# Nanobody variants against methylmalonyl-CoA mutase

The target was methylmalonyl-CoA mutase: MGGSSAVRVVVAKPGLDGHDRGVKVVVRALRDAGVEVVYTGLRQTPEMVVSAALEEDADAIGLSVLSGAHMTIFSRVMELLAENDARDITVFGGGIIPEADVPELTDMGVAKVFTPGTPTTEISDWVRENVHSLHAGTGSG

The starting nanobody, numbered sequentially along its chain, was: QLQLVESGGGLVQAGGSMRLSCAASRNIKHSAAGWHRQAPGKQRELVAKIRGTKTNYADSVKGRFTISRDNTKNTVYLQMNSLKVEDTAVYYCAAVDSRELKYYWGQGTQVTVSS

Every structure and binding outcome described here was predicted by computation rather than measured.

## The base of CDR3 and the edge of CDR2

Round 1 was A95F, at the base of CDR3, where the alanine only grazed target L134. Predicted binding was far weaker, and the variant could not be placed reliably on the target. The large ring may have been hard to accommodate in this sequence, though there were no dependable contacts to confirm that. The starting design remained the baseline.

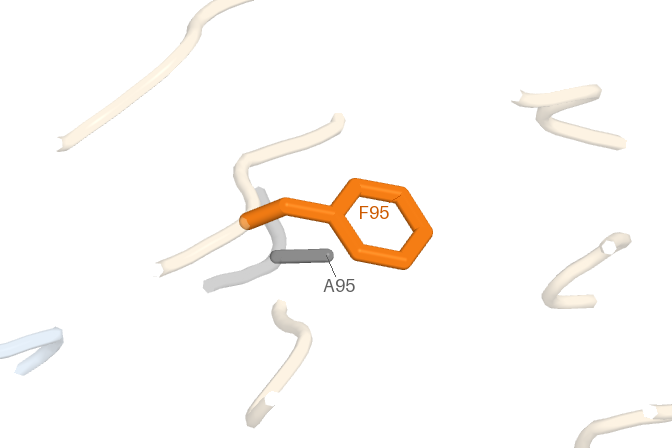
A95F is shown with the old side chain in gray and the new one in orange, with no target residue (blue in other close-ups) near enough to draw. Each close-up shows one of several predicted models, with close polar atoms joined by dashes; the text counts only contacts that most of the models share.

Round 2 took us to CDR2 with N56K, replacing an asparagine that rested against target M1. Predicted affinity was essentially unchanged. The lysine formed a salt bridge with target D57, while the M1 contact disappeared and binder K29 came away from target D85. Gains and losses may have cancelled, and the mutation was not kept.

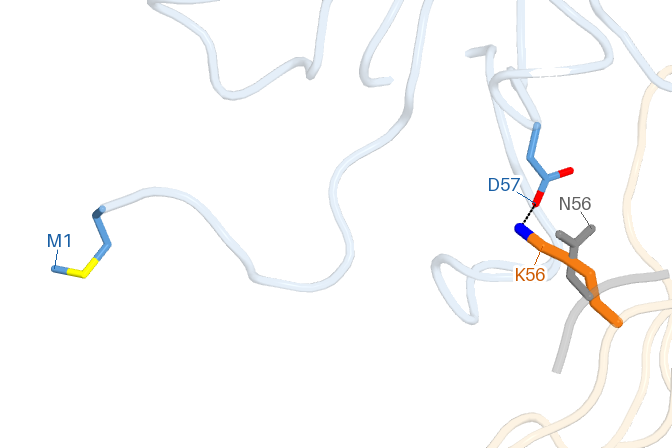
N56K is shown with target M1 and D57.

Round 3 combined A33V+K54L. Binder A33, in CDR1, lay at the fringe of target L134, and binder K54, in CDR2, just reached target L54 and E55. Predicted affinity rose sharply, and this became the baseline.

The new leucine settled against the target's helical L54, a natural hydrophobic pairing, while the valine still hardly met L134. CDR1 also rearranged: it lost hydrogen bonds to target D85, R87 and D88, but K29 gained a salt bridge to D85, and H30 leaned on target A82 and D85. Either mutation, or both, could have been responsible.

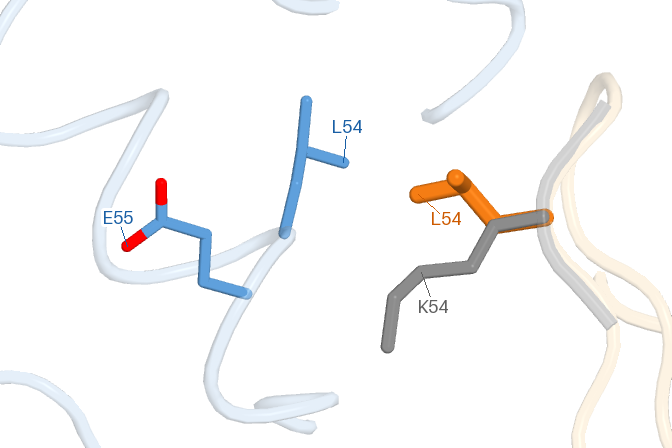
K54L is shown with target L54 and E55.

## Around the target loop from D85 to D88

Round 4 was A32R+A58T. Binder A32, in CDR1, sat against target D88, and binder A58, in CDR2, brushed target M1. The pair was expected to hurt badly, and no trustworthy arrangement of the complex emerged. You might think arginine would suit a nearby aspartate, but perhaps there was too little room. Its effect could not be separated from the threonine's.

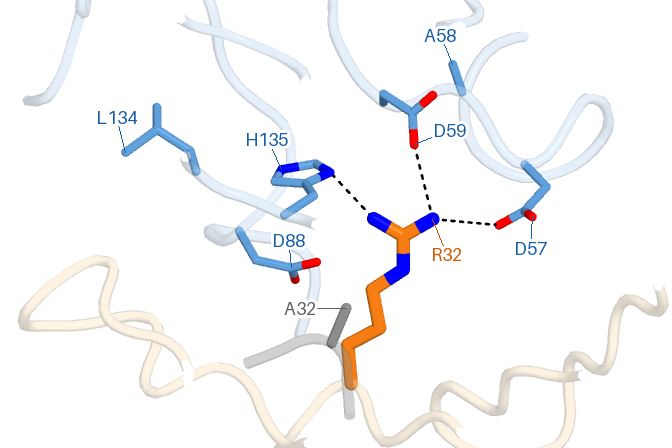
A32R is shown with target D57, A58, D59, D88, L134 and H135.

In round 5, K29H replaced the CDR1 lysine that lay against target D85 and formed a salt bridge with it. Predicted binding stayed about level, so the baseline stood. The histidine scarcely reached D85, and binder H30 lost some contacts, but H30 and S31 made new backbone hydrogen bonds along target D85 to R87. The salt bridge appeared dispensable, possibly because the backbone compensated.

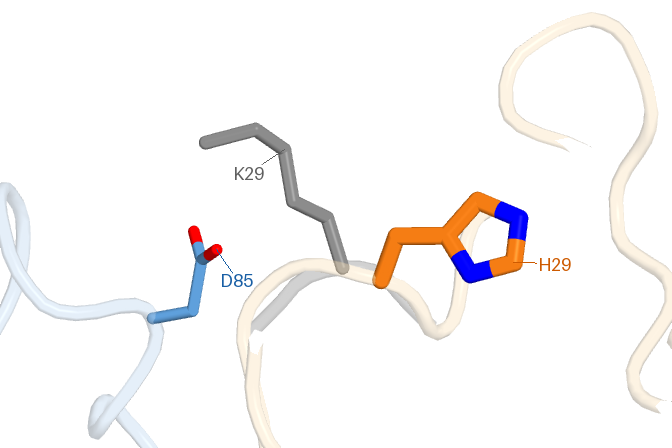
K29H is shown with target D85.

Round 6, L101K, changed a CDR3 leucine that rested on target D88 and T90. Predicted affinity hardly moved, and leucine stayed. The lysine kept the D88 contact and exchanged T90 for a hydrogen bond to the backbone of target R87, while binder W105 met target T138. Its long carbon chain probably did part of the leucine's job.

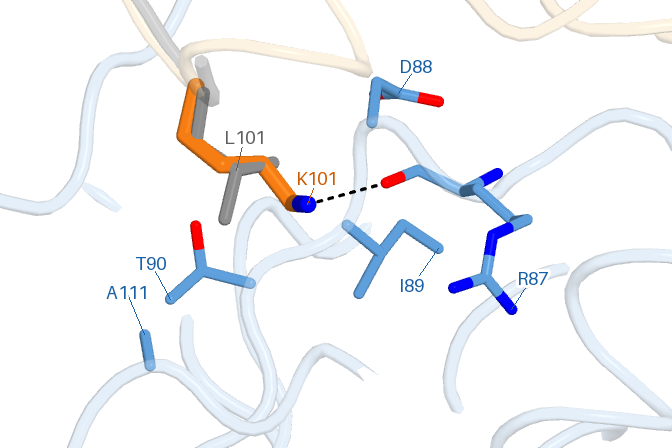
L101K is shown with target R87, D88, I89, T90 and A111.

Round 7 was S98H, at a CDR3 serine lying against target R87. It was expected neither to help nor to hurt, and was not carried forward. Histidine lay against the same arginine, so the larger side chain apparently fitted without adding anything useful.

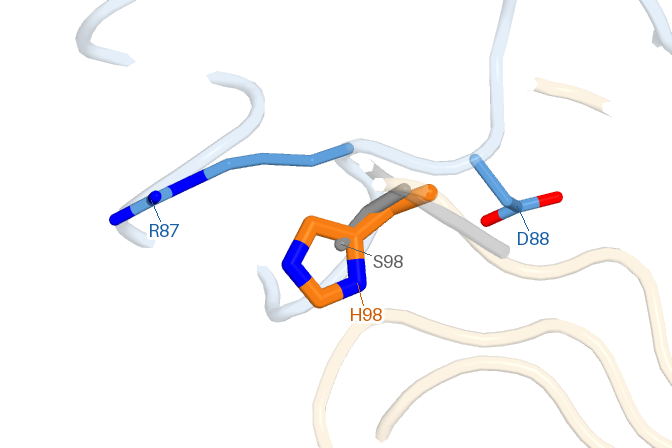
S98H is shown with target R87 and D88.

Round 8 brought H30F+Y57F. Binder H30 contacted target A82, D85 and R87 and shared a backbone hydrogen bond with D88, while binder Y57, in CDR2, skimmed target M1. This variant was predicted to bind more weakly and was set aside. Both phenylalanines kept the contacts of the residues they replaced, so the contacts did not explain the drop.

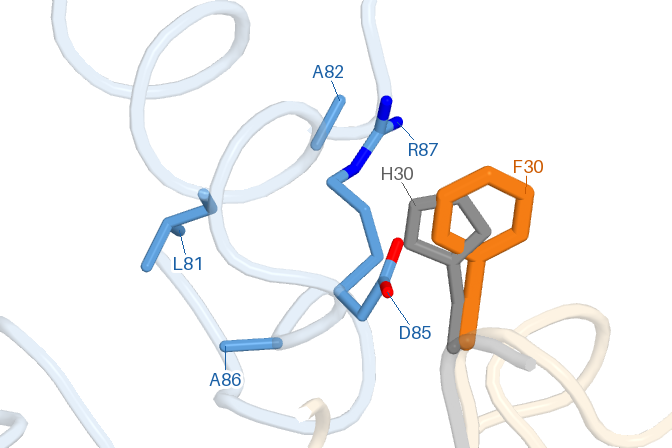
H30F is shown with target L81, A82, D85, A86 and R87.

What about changing that histidine alone? Round 9 was H30Y, at the same site against target A82, D85, R87 and D88. Predicted affinity was lower than the baseline's, again with the contacts preserved. A larger six-membered ring may have suited this polar loop less well than histidine did. That would fit round 8 too, although Y57F could have contributed there.

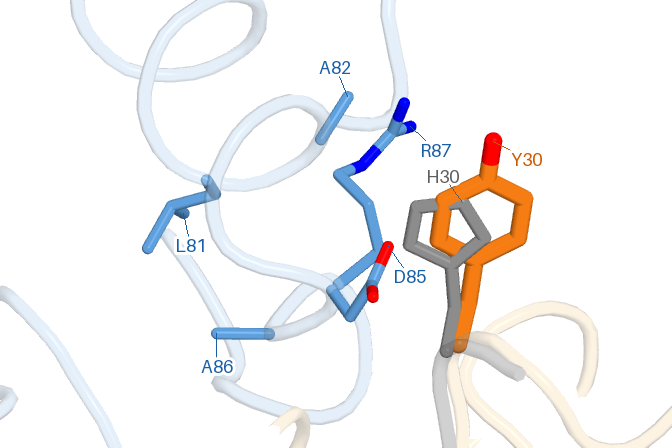
H30Y is shown with target L81, A82, D85, A86 and R87.

## CDR2 and the surface around target M1 and D57

Round 10 was A58L, at the binder alanine that lightly touched target M1. Predicted binding was much the same, and alanine was retained. The leucine found no consistent partner, though binder W105 picked up target T138. Position 58 seemed to contribute little directly.

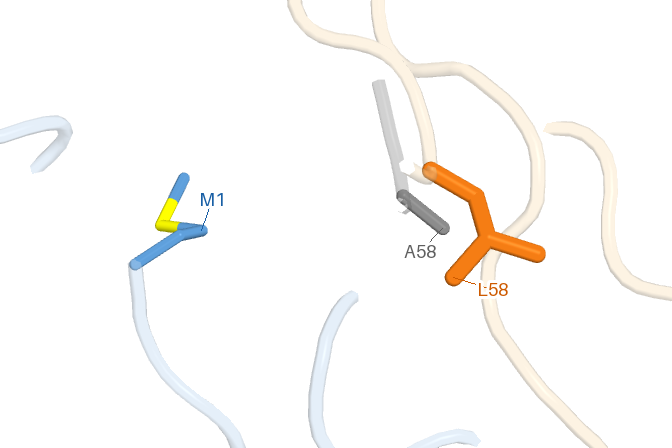
A58L is shown with target M1.

In round 11, N56H revisited the asparagine beside target M1. There was no real change in predicted affinity, and the baseline held. Histidine kept M1 and also reached target D57. As with lysine earlier, reaching that aspartate brought no advantage, which suggested a position tolerant of different polar side chains.

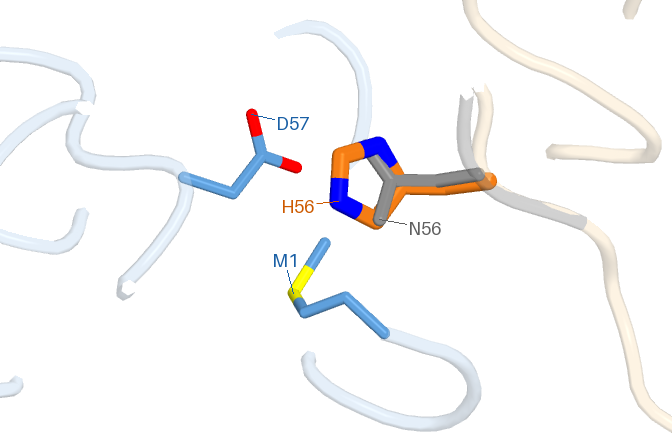
N56H is shown with target M1 and D57.

Round 12 was R51E. This CDR2 arginine formed salt bridges with target D57 and D88, hydrogen-bonded to the backbone of target A58, and lay against target A86, D88 and I89. Predicted affinity fell steeply, and the nanobody had no convincing placement. The likely reason was that glutamate removed those pairings and put a negative charge between aspartates.

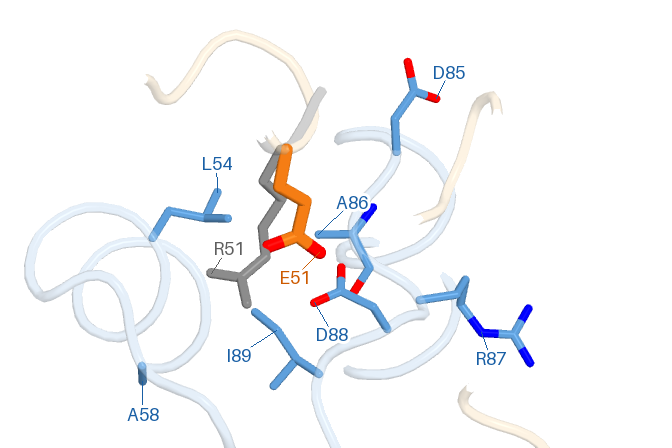
R51E is laid onto the earlier design's pose, with target L54, A58 and D85 through I89.

## CDR3, target L134 and the neighboring acidic loop

Round 13 applied A95F to the baseline carrying A33V+K54L, where the alanine still made only glancing contact with target L134. Predicted binding was stronger, and the mutation was carried forward.

The phenylalanine itself hardly touched L134. Elsewhere, binder H30 gained hydrogen bonds to target D85 and the backbone of A86 and R87 while leaving A82, and binder K29 lost its hold on D85. The benefit was probably indirect, through packing within the nanobody. Remember that this same mutation was expected to hurt badly in round 1. Only A33V+K54L distinguished the two backgrounds, so one or both evidently changed how the ring was accommodated.

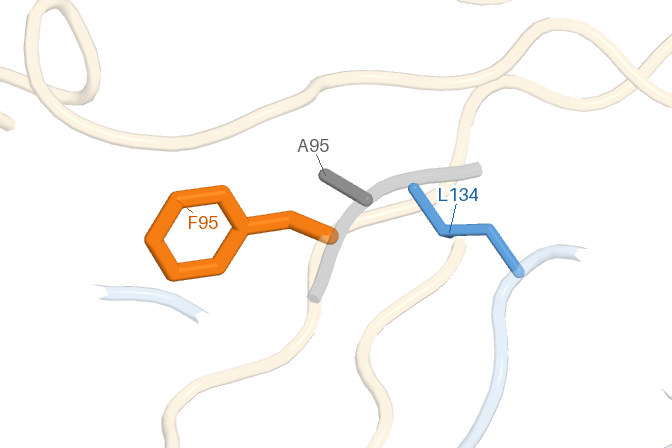
A95F is shown with target L134.

Round 14 paired two CDR1 mutations, K29Y+A32I. By now K29 only brushed target D85, while A32 used its backbone to hydrogen-bond with target D88. The variant was predicted to bind far more weakly, with no reliable bound structure. Both variants that enlarged A32 had fared badly, hinting at crowding near D88, but each carried a second mutation that could have been to blame.

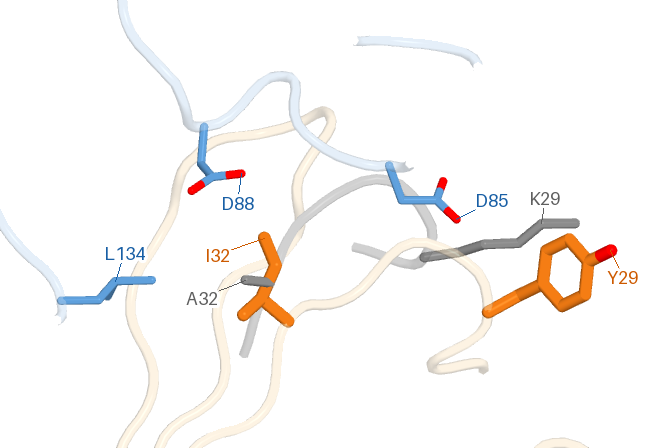
K29Y+A32I is shown with target D85, D88 and L134.

Round 15 was R51M. In this baseline, the arginine formed a salt bridge with target D88, hydrogen-bonded to the backbone of D85, and rested on D85 and A86. Predicted affinity was much lower, and the complex could not be modelled with confidence. Methionine is long but neutral, so repulsion was probably not the whole story in round 12. The site seemed to need arginine's positive charge and hydrogen bonding.

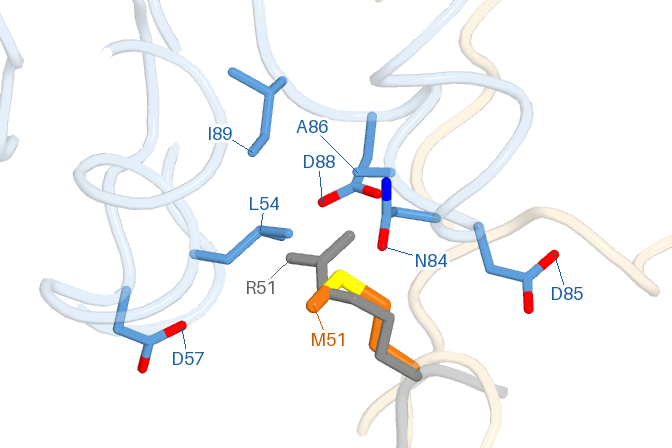
R51M is laid onto the earlier design's pose, with target L54, D57, N84, D85, A86, D88 and I89.

Round 16, Y103M, replaced a CDR3 tyrosine lying along target H132 and S133. This variant was predicted to bind more tightly and became the baseline. Methionine kept those contacts and added target L134, while binder W105 lost touch with target G139. A flexible, nonpolar chain plausibly fitted against the leucine better than the rigid ring had.

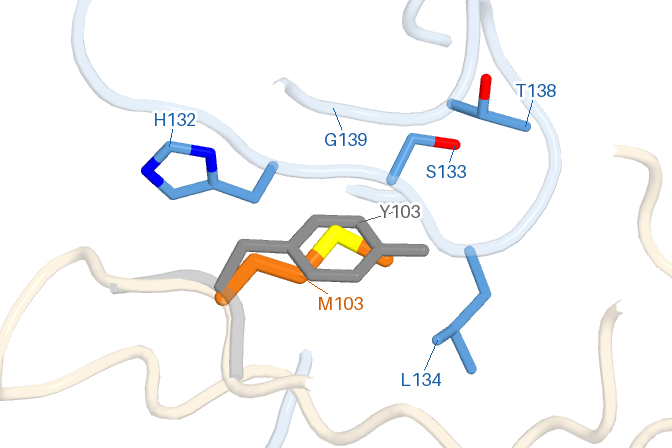
Y103M is shown with target H132, S133, L134, T138 and G139.

## The whole interface

The best design carried A33V+K54L+A95F+Y103M, and its predicted binding was far stronger than the starting design's, with a confidently modelled interface. Its sequence was: QLQLVESGGGLVQAGGSMRLSCAASRNIKHSAVGWHRQAPGKQRELVAKIRGTLTNYADSVKGRFTISRDNTKNTVYLQMNSLKVEDTAVYYCAFVDSRELKMYWGQGTQVTVSS

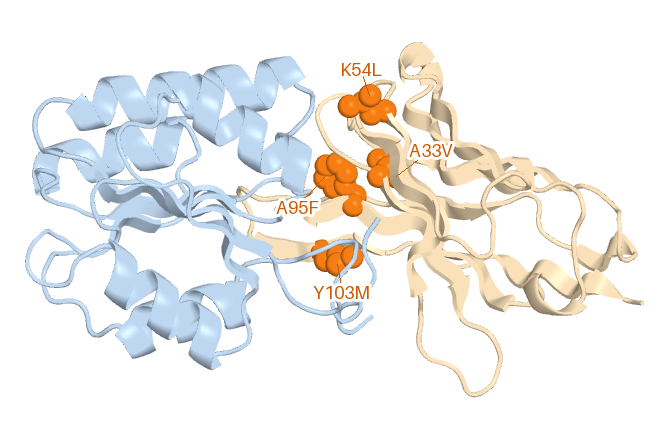
The final complex is shown with the target in pale blue, the binder in pale orange and the side chains that differ from the start as orange spheres.

So what did this target want from a binder? On its acidic surface, the predictions favored positive charge and hydrogen bonding. Binder R51 paired with target D88, and binder K49, which was never varied, paired with target D57. Along the target loop from D85 to D88, they favored histidine at binder position 30 and, less certainly, a small residue at 32.

Around target L134, they favored nonpolar packing, with methionine at binder position 103 joining the untested H36 and V96. Phenylalanine at 95 was favored only in the company of valine at 33 and leucine at 54. Binder positions 29, 56, 58, 98 and 101 accepted the single mutations tried without a predicted gain, even when new polar contacts appeared.

The predictions argued against an acidic or neutral replacement for R51, against a larger aromatic ring at 30 and, tentatively, against bulk at 32. They also cautioned against assuming that a mutation would behave alike in every background.